Mutating a minibinder against a Roseovarius DUF6894 protein

An arginine stands out on the strands of this target, a DUF6894 family protein from Roseovarius: two helices of the 76-residue starting minibinder both touch its long, charged side chain. Every structure and binding effect described here is predicted by computation, not measured.

Target sequence: MAHFYFDVNDGRKRSVDDYGVTYNIKDEAKQAAMRELSLIIRDDLPDGERANYVVTVRDETSTPIYVVMAAVMGESLLEYT

Starting binder: SVERKLRSLSESLDRITGNVRYAKEMGILPHEGVKAAFRAALDGVQASLDRHDPDNPMVKEIRRKLQEAFEFVDNN

Predicted structure:
């Protein structure tokens, strides 16, 4: 069992996790980070077609042990002909 | 409008740059997977920027910032 912290950064606002979550193994924390990123993208729906997210997993020593990143880039194909 | 699209693109670049600075501060930017992810995002900005008139002052400013961001990622 180990305790992990999940920080979220969208390039403008940094969200530092002070609470954390306990998992049996490190791989569960990595999967949780990927799930968190998916939910953020779904709920935040890119306004103006572009977003950049970094989710960082820190261990109990505040050391980054895993990062998952996403970029969303929408482009209109109809406007500039 | 072109101006609205260029402002959105500039804001996107600023968000990427903010995350690059965060990655540098956390000591994770030197990892090649992290650099590759940021380069891919910057490539997307460049591709969209290239659809606009290169003589537009907003395009020139965004391109300058974009070049600086690529260099920062490469050098850190």

That arginine is target Arg50. Each variant is made from the template, meaning the best design so far, and is compared with it. Mutations carry forward only when a variant becomes the new template.

1. Binder Ile16, in helix 1, rests against target Asn52. Which way does binding move if Ile16 is mutated to Lys? Result: Predicted binding deteriorates sharply. The variant cannot be placed on the target with confidence, so its contacts are unknown. A plausible cause is the cost of burying a charge where a hydrophobic side chain fits.

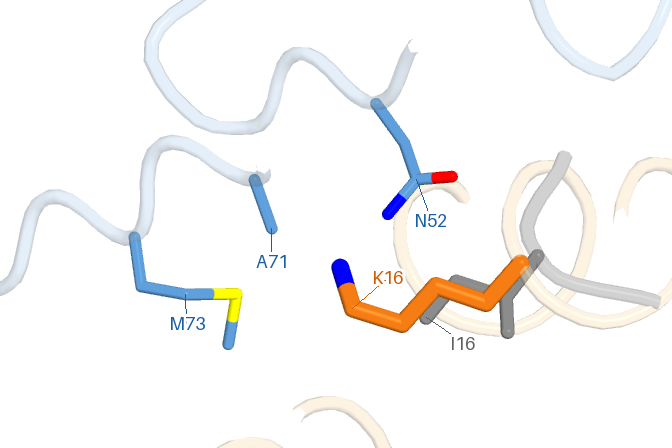
Binder Ile16 to Lys near target Asn52, Ala71 and Met73, with the old side chain gray, the new one orange and the target's residues blue. Each close-up shows one of several predicted models, with close polar atoms joined by dashes; the text counts only contacts that most of the models share.

2. Binder Ser12, in helix 1, lies against target Arg50. Were the binder to carry Ser12 to Lys, how would it fare? Result: It is predicted to fare far worse than the template. The lysine touches target Arg50 and Met73, but Arg50 loses its packing with binder Leu9 and its hydrogen bond with binder Ser48. The added positive charge probably unsettles the arginine.

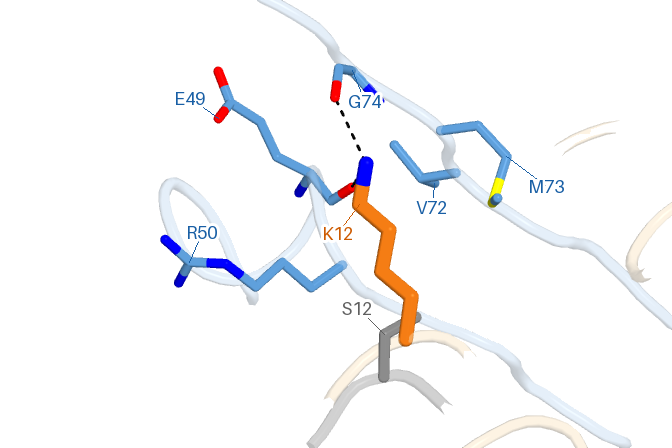
Ser12 to Lys, with target Arg50 and Met73.

3. In helix 1, binder Arg15 hydrogen-bonds to the backbone of target Asp10 and touches target Gly11, Arg12 and Ala51. Binder Asn19 contacts target Asn9 and Val54, and hydrogen-bonds to the target's Gly11 backbone and Asn52 backbone and side chain. Is Arg15 to Asp with Asn19 to Leu cause for worry? Result: Yes, binding is predicted to worsen greatly. The aspartate forms a salt bridge with target Arg12 and the leucine packs broadly, but the old hydrogen bonds vanish, and binder Leu9, Tyr22 and Met26 also lose contacts. Leucine may leave polar target groups covered and unpaired, though neither mutation is tested alone.

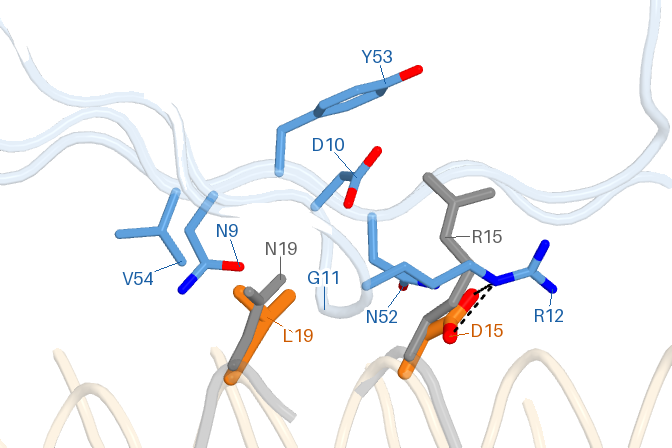
Arg15 to Asp and Asn19 to Leu, with target Asp10, Gly11, Arg12 and Asn52.

4. Binder Ile28, in the loop after helix 1, sits on target Pro64 and Val67. Should Ile28 to Phe be considered a downgrade? Result: No, it is predicted to be essentially a lateral move, and the template stays. The ring meets the same partners, suggesting that this nonpolar patch accepts either hydrophobic shape.

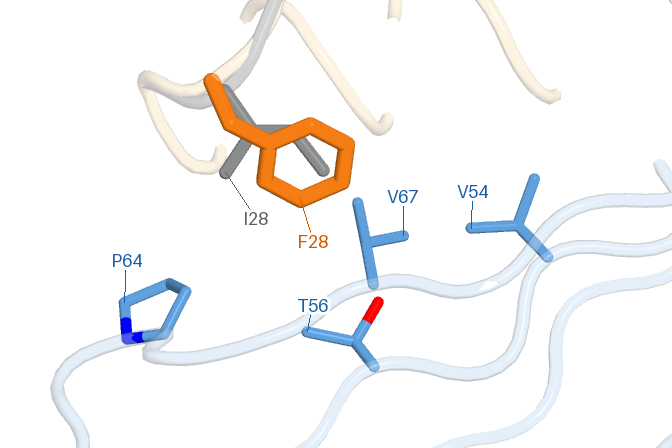
Ile28 to Phe, with target Pro64 and Val67.

5. Binder Lys5, in helix 1, and Lys65, in helix 3, make no lasting contact with the target. In which direction does binding go with Lys5 to Glu plus Lys65 to Arg? Result: Predicted binding improves, and both mutations enter the template. The glutamate only grazes target Arg50, binder Arg65 has no steady partner, and binder Glu11 gains a salt bridge with target Arg12. Reversing a positive charge near Arg50 may help, but the two mutations' effects cannot be separated.

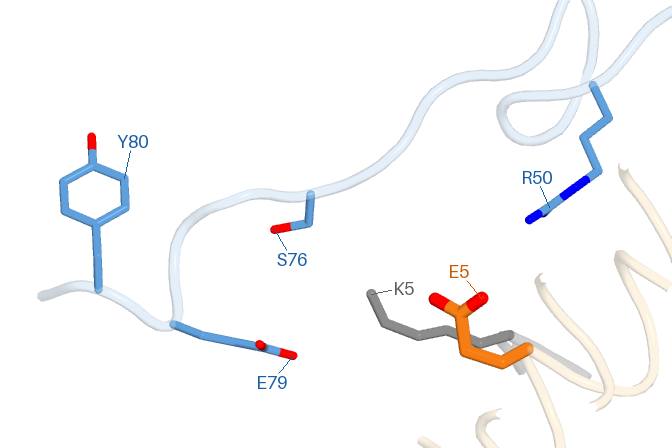
Lys5 to Glu, with target Arg50 and Tyr80.

6. In helix 2, binder Val34 packs against target Met69, while binder Gly44 just brushes target Met73. How would a binder carrying Val34 to Ala and Gly44 to Leu fare? Result: Worse than the template, by prediction. The leucine settles on Met73, but the alanine scarcely reaches Met69. Binder Glu5 and Arg15 gain polar contacts, while binder Ser12 loses touch with target Arg50. Thinner packing at position 34 or crowding at position 44 could be responsible.

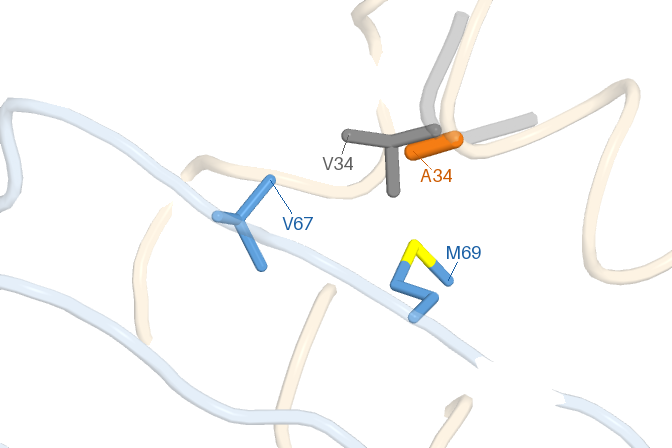
Val34 to Ala, with target Val67 and Met69.

7. Binder Glu25, in helix 1, forms a salt bridge with target Arg14. Should we worry about Glu25 to Arg? Result: Yes, binding is predicted to worsen. The new arginine lies close to Arg14, and the bridge between binder Glu11 and target Arg12 also goes. Turning attraction into repulsion is the likely cost.

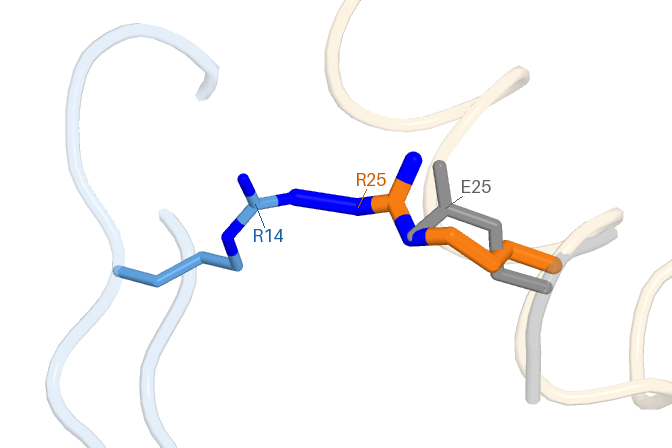
Glu25 to Arg, with target Arg14.

8. Binder Tyr22, in helix 1, lies across target Asn9, Arg14 and Val54 and hydrogen-bonds to target Thr56. Is Tyr22 to Trp a downgrade? Result: Yes, a large predicted downgrade. Tryptophan keeps the packing partners and adds target Asp7 and Val8, but loses the bond to Thr56. The site seems to suit tyrosine's hydroxyl and smaller ring more than extra contact area.

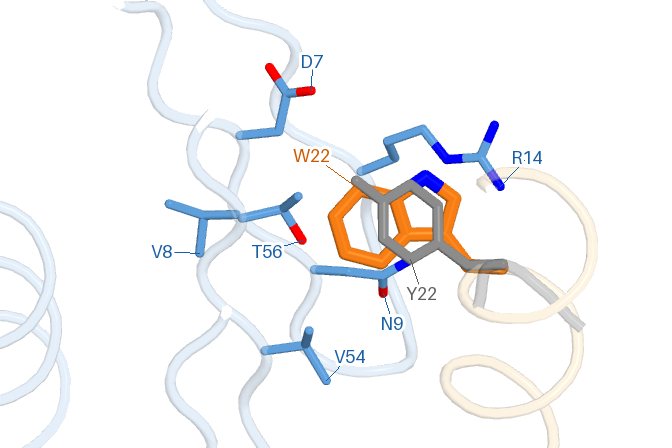
Tyr22 to Trp, with target Asp7, Asn9, Arg14, Val54 and Thr56.

9. Binder Ser12 still touches target Arg50 from helix 1. How does binding change, if at all, with Ser12 to Phe? Result: Predicted binding improves, and this variant becomes the template. The ring spans target Arg50, Ala51 and Met73, and binder Glu5 gains a salt bridge with Arg50. Phenylalanine probably fills space that serine leaves open, without the charge that lysine brings.

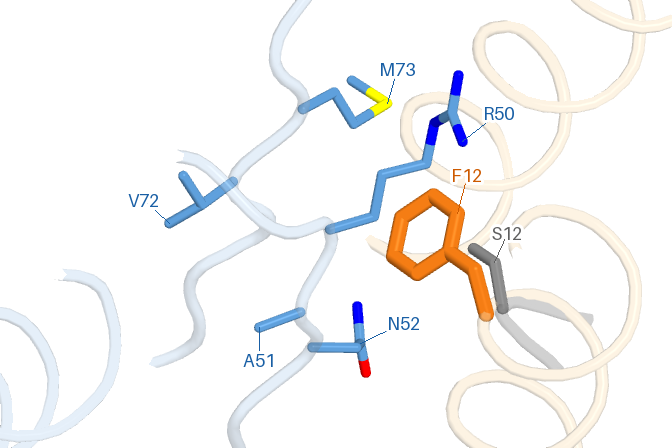
Ser12 to Phe, with target Arg50, Ala51 and Met73.

10. Binder Phe12 now covers target Arg50, Ala51 and Met73, and binder Ala41, in helix 2, lightly touches target Asn52, Ala71 and Met73. Were the binder to carry Phe12 to His and Ala41 to Leu, how would it compare? Result: It is expected to bind far worse. Both new side chains press on target Asn52, which loses its packing with binder Ile16 and its backbone hydrogen bond with binder Asn19. Binder Val34 also leaves target Met69. Leucine's bulk, histidine's polarity or both may disturb the fit.

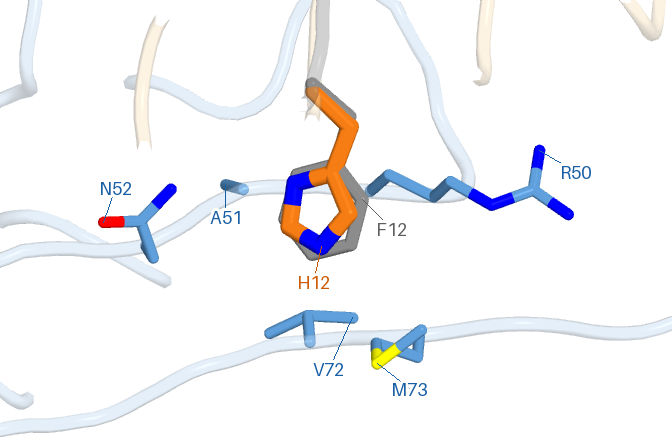
Phe12 to His, with target Arg50, Asn52 and Met73.

11. Binder Glu5, in helix 1, holds a salt bridge with target Arg50. Is there reason to fear Glu5 to Asn? Result: No, it is predicted to enhance binding, and it joins the template. Asparagine hydrogen-bonds to target Arg50 and Tyr80 and packs against the latter. Binder Ser48 gains a hydrogen bond to Arg50, and binder Arg51 reaches target Tyr80 and the Leu78 backbone, although binder Glu11 loses its bridge to target Arg12. An amide can both donate and accept hydrogen bonds, which may help draw in the target's tail.

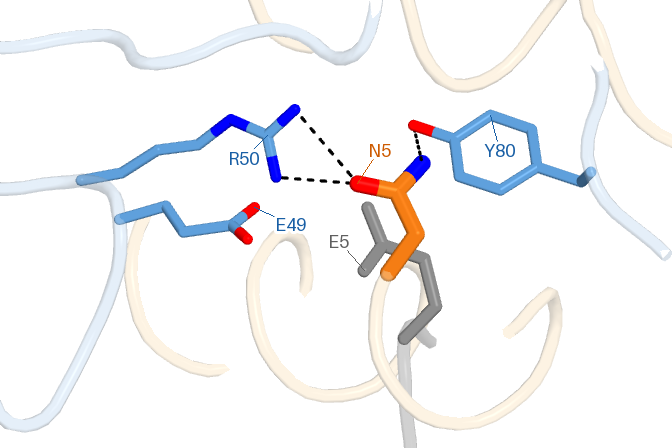
Glu5 to Asn, with target Arg50 and Tyr80.

12. Binder Arg15, in helix 1, lies against target Arg12 despite their like charges. Does Arg15 to Lys count as a downgrade? Result: No, the prediction is a sideways move, and it is not kept. Lysine still touches Arg12 and adds a hydrogen bond to the backbone of target Arg50. The two long, positive side chains appear interchangeable here.

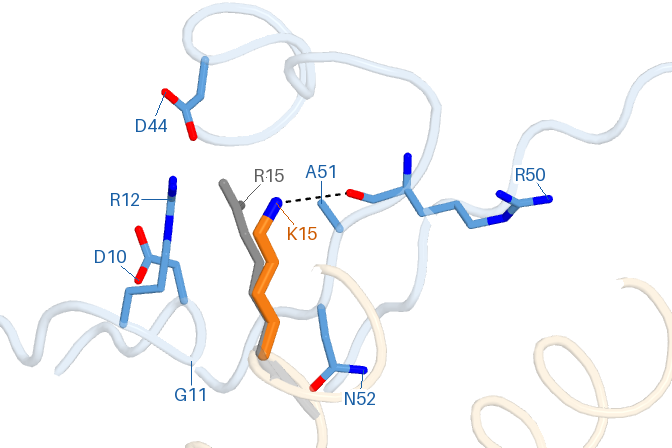
Arg15 to Lys, with target Arg12 and Arg50.

13. Binder Val34, in helix 2, rests on target Met69. Which way does Val34 to Thr shift binding? Result: No clear change is predicted, so valine stays. Threonine maintains the Met69 contact, probably because it has nearly the same size and branched shape.

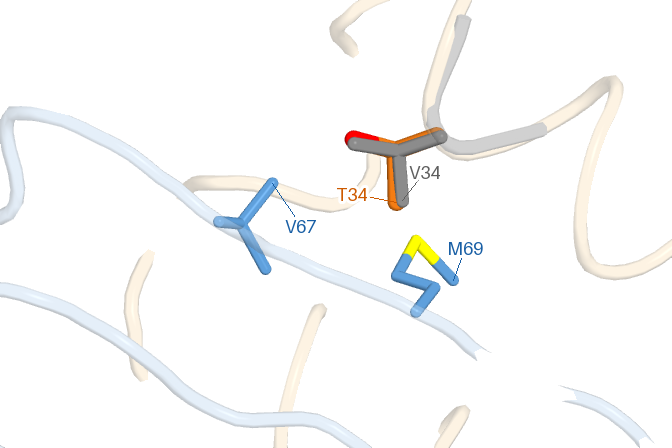
Val34 to Thr, with target Val67 and Met69.

14. Binder Ala37, a turn further along helix 2, also touches target Met69. How would the binder do with Ala37 to Trp? Result: It is modelled to bind worse than the template. Tryptophan reaches target Val67 as well as Met69, but binder Val34 loses Met69. Binder Tyr22 and Phe38 both leave target Val54, with Tyr22 now packing against target Thr56. The large ring seems to displace its neighbours from their partners.

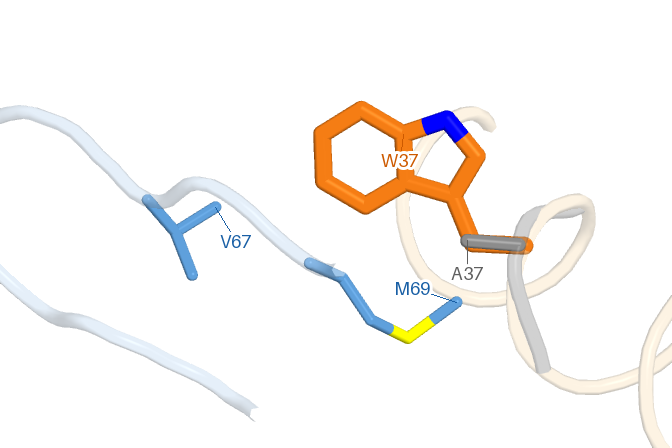
Ala37 to Trp, with target Val67 and Met69.

15. With binder Val34 still against target Met69, should Val34 to Arg be a concern? Result: Yes, binding is predicted to weaken. Arginine contacts target Val67 and Met69, and binder Tyr22 gains a hydrogen bond to target Asn9, so the contacts alone do not explain the decline. A long, charged side chain may be costly on this nonpolar patch.

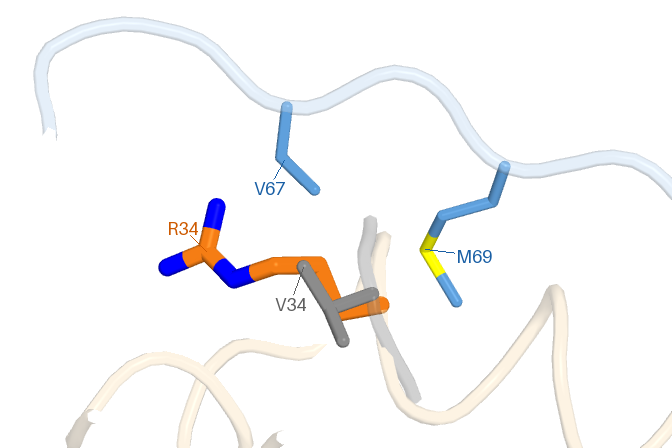
Val34 to Arg, with target Val67 and Met69.

16. Binder Gly18, in helix 1, has only glancing contact with target Gly11 and Arg14. Would Gly18 to Asp be a step down? Result: No, predicted binding is about level, and the template is unchanged. Aspartate packs against Gly11 and makes a salt bridge and a backbone hydrogen bond with Arg14, while binder Arg15 also reaches Gly11. The cost of stripping water from the charges may cancel the gain.

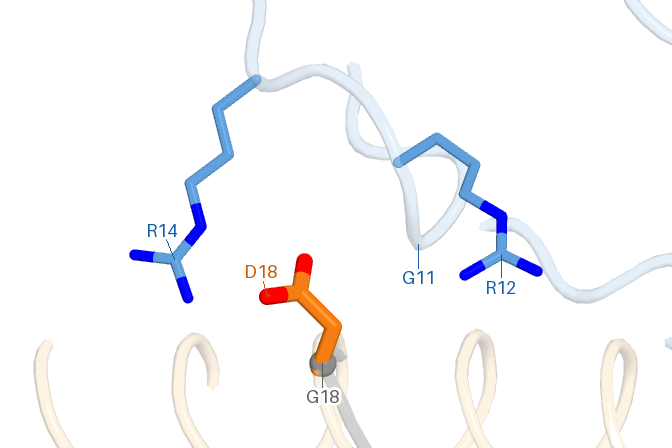
Gly18 to Asp, with target Gly11 and Arg14.

17. Binder Glu11, in helix 1, now only skims target Arg12. Does Glu11 to Tyr move binding up, down or neither? Result: Neither, according to the prediction, and glutamate remains. Tyrosine lies against Arg12 and hydrogen-bonds to it, but this target loop residue may be too exposed for the contact to add much.

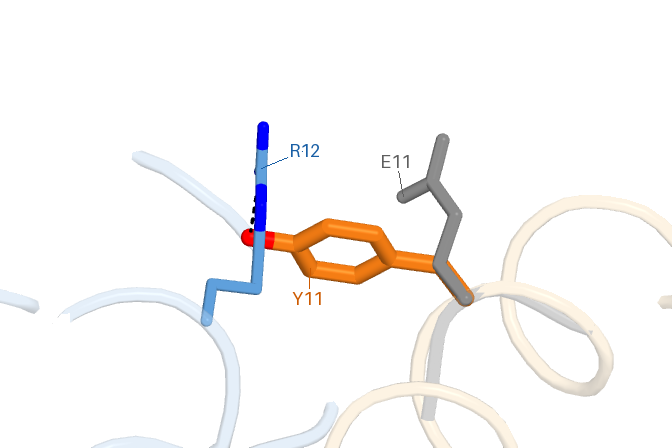
Glu11 to Tyr, with target Arg12.

18. Binder Arg51, in helix 2, forms a salt bridge with target Glu75, hydrogen-bonds to the backbones of target Ser76 and Leu78, and touches target Tyr80. How would a binder with Arg51 to Lys fare? Result: It is predicted to be on par with the template, which stays. Lysine keeps only the Glu75 and Ser76 contacts, suggesting that the charge pairing matters more than arginine's wider reach.

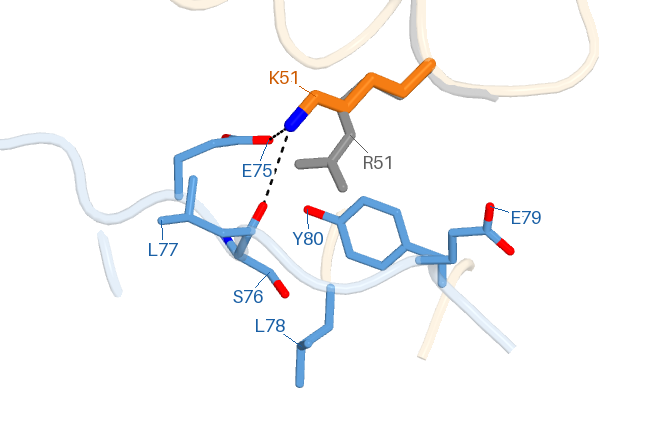
Arg51 to Lys, with target Glu75, Ser76, Leu78 and Tyr80.

19. Binder Asn5, in helix 1, hydrogen-bonds to target Arg50 and Tyr80 and rests against that tyrosine. Need we worry about Asn5 to Ile? Result: Yes, binding is predicted to worsen. Isoleucine makes no lasting target contact. Binder Ser8 and Ser48 lose hydrogen bonds to target Arg50 and Glu75 respectively, and binder Phe12 leaves target Asn52. The amide probably organizes a polar network that a hydrocarbon cannot support.

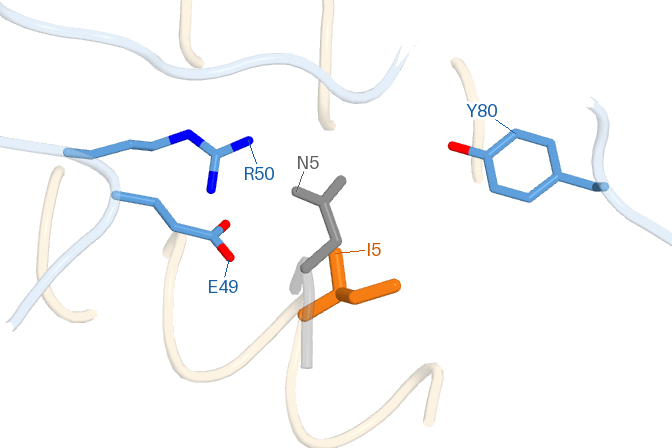
Asn5 to Ile, with target Arg50 and Tyr80.

The best design overall is variant 11, which differs from the start by Lys5 to Asn, Ser12 to Phe and Lys65 to Arg. It is predicted to bind far better than the starting binder, and its interface is modelled with confidence.

Final binder: SVERNLRSLSEFLDRITGNVRYAKEMGILPHEGVKAAFRAALDGVQASLDRHDPDNPMVKEIRRRLQEAFEFVDNN

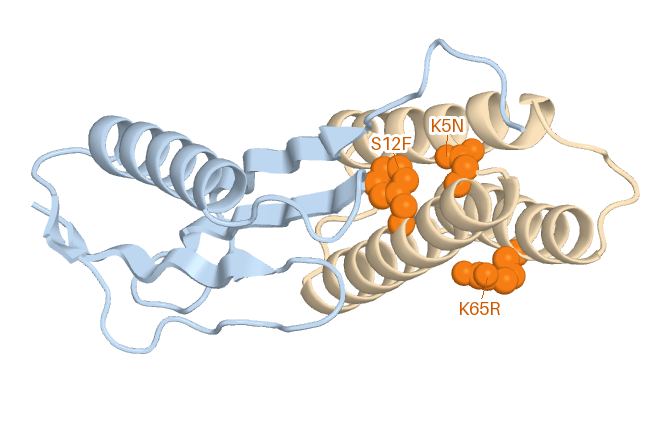
The whole final complex, with the target pale blue, the binder pale orange and the side chains that differ from the start as orange spheres.

What does this target want from a binder? Around target Arg50, the predictions favor asparagine at binder position 5, linking that arginine to target Tyr80, and phenylalanine at binder position 12, reaching across to target Met73. Binder Arg65 is carried along without evidence of a contribution of its own.

Further along binder helix 1, they favor hydrophobic Ile16 against target Asn52, Tyr22 with its hydrogen bond to target Thr56, and acidic Glu25 facing target Arg14. The hydrogen bonds of binder Asn19 also look worth keeping, though it is mutated only as part of a pair. In binder helix 2, they favor compact residues over target Met69, with valine or threonine at position 34 and alanine at 37. Either arginine or lysine at binder position 51 serves to pair with target Glu75.

The predictions argue against positive charge at binder positions 12, 16, 25 and 34, tryptophan at 22 or 37, and isoleucine at 5. Binder positions 11, 15, 18 and 28 tolerate the mutations tried, but even where these add contacts, predicted binding is no stronger.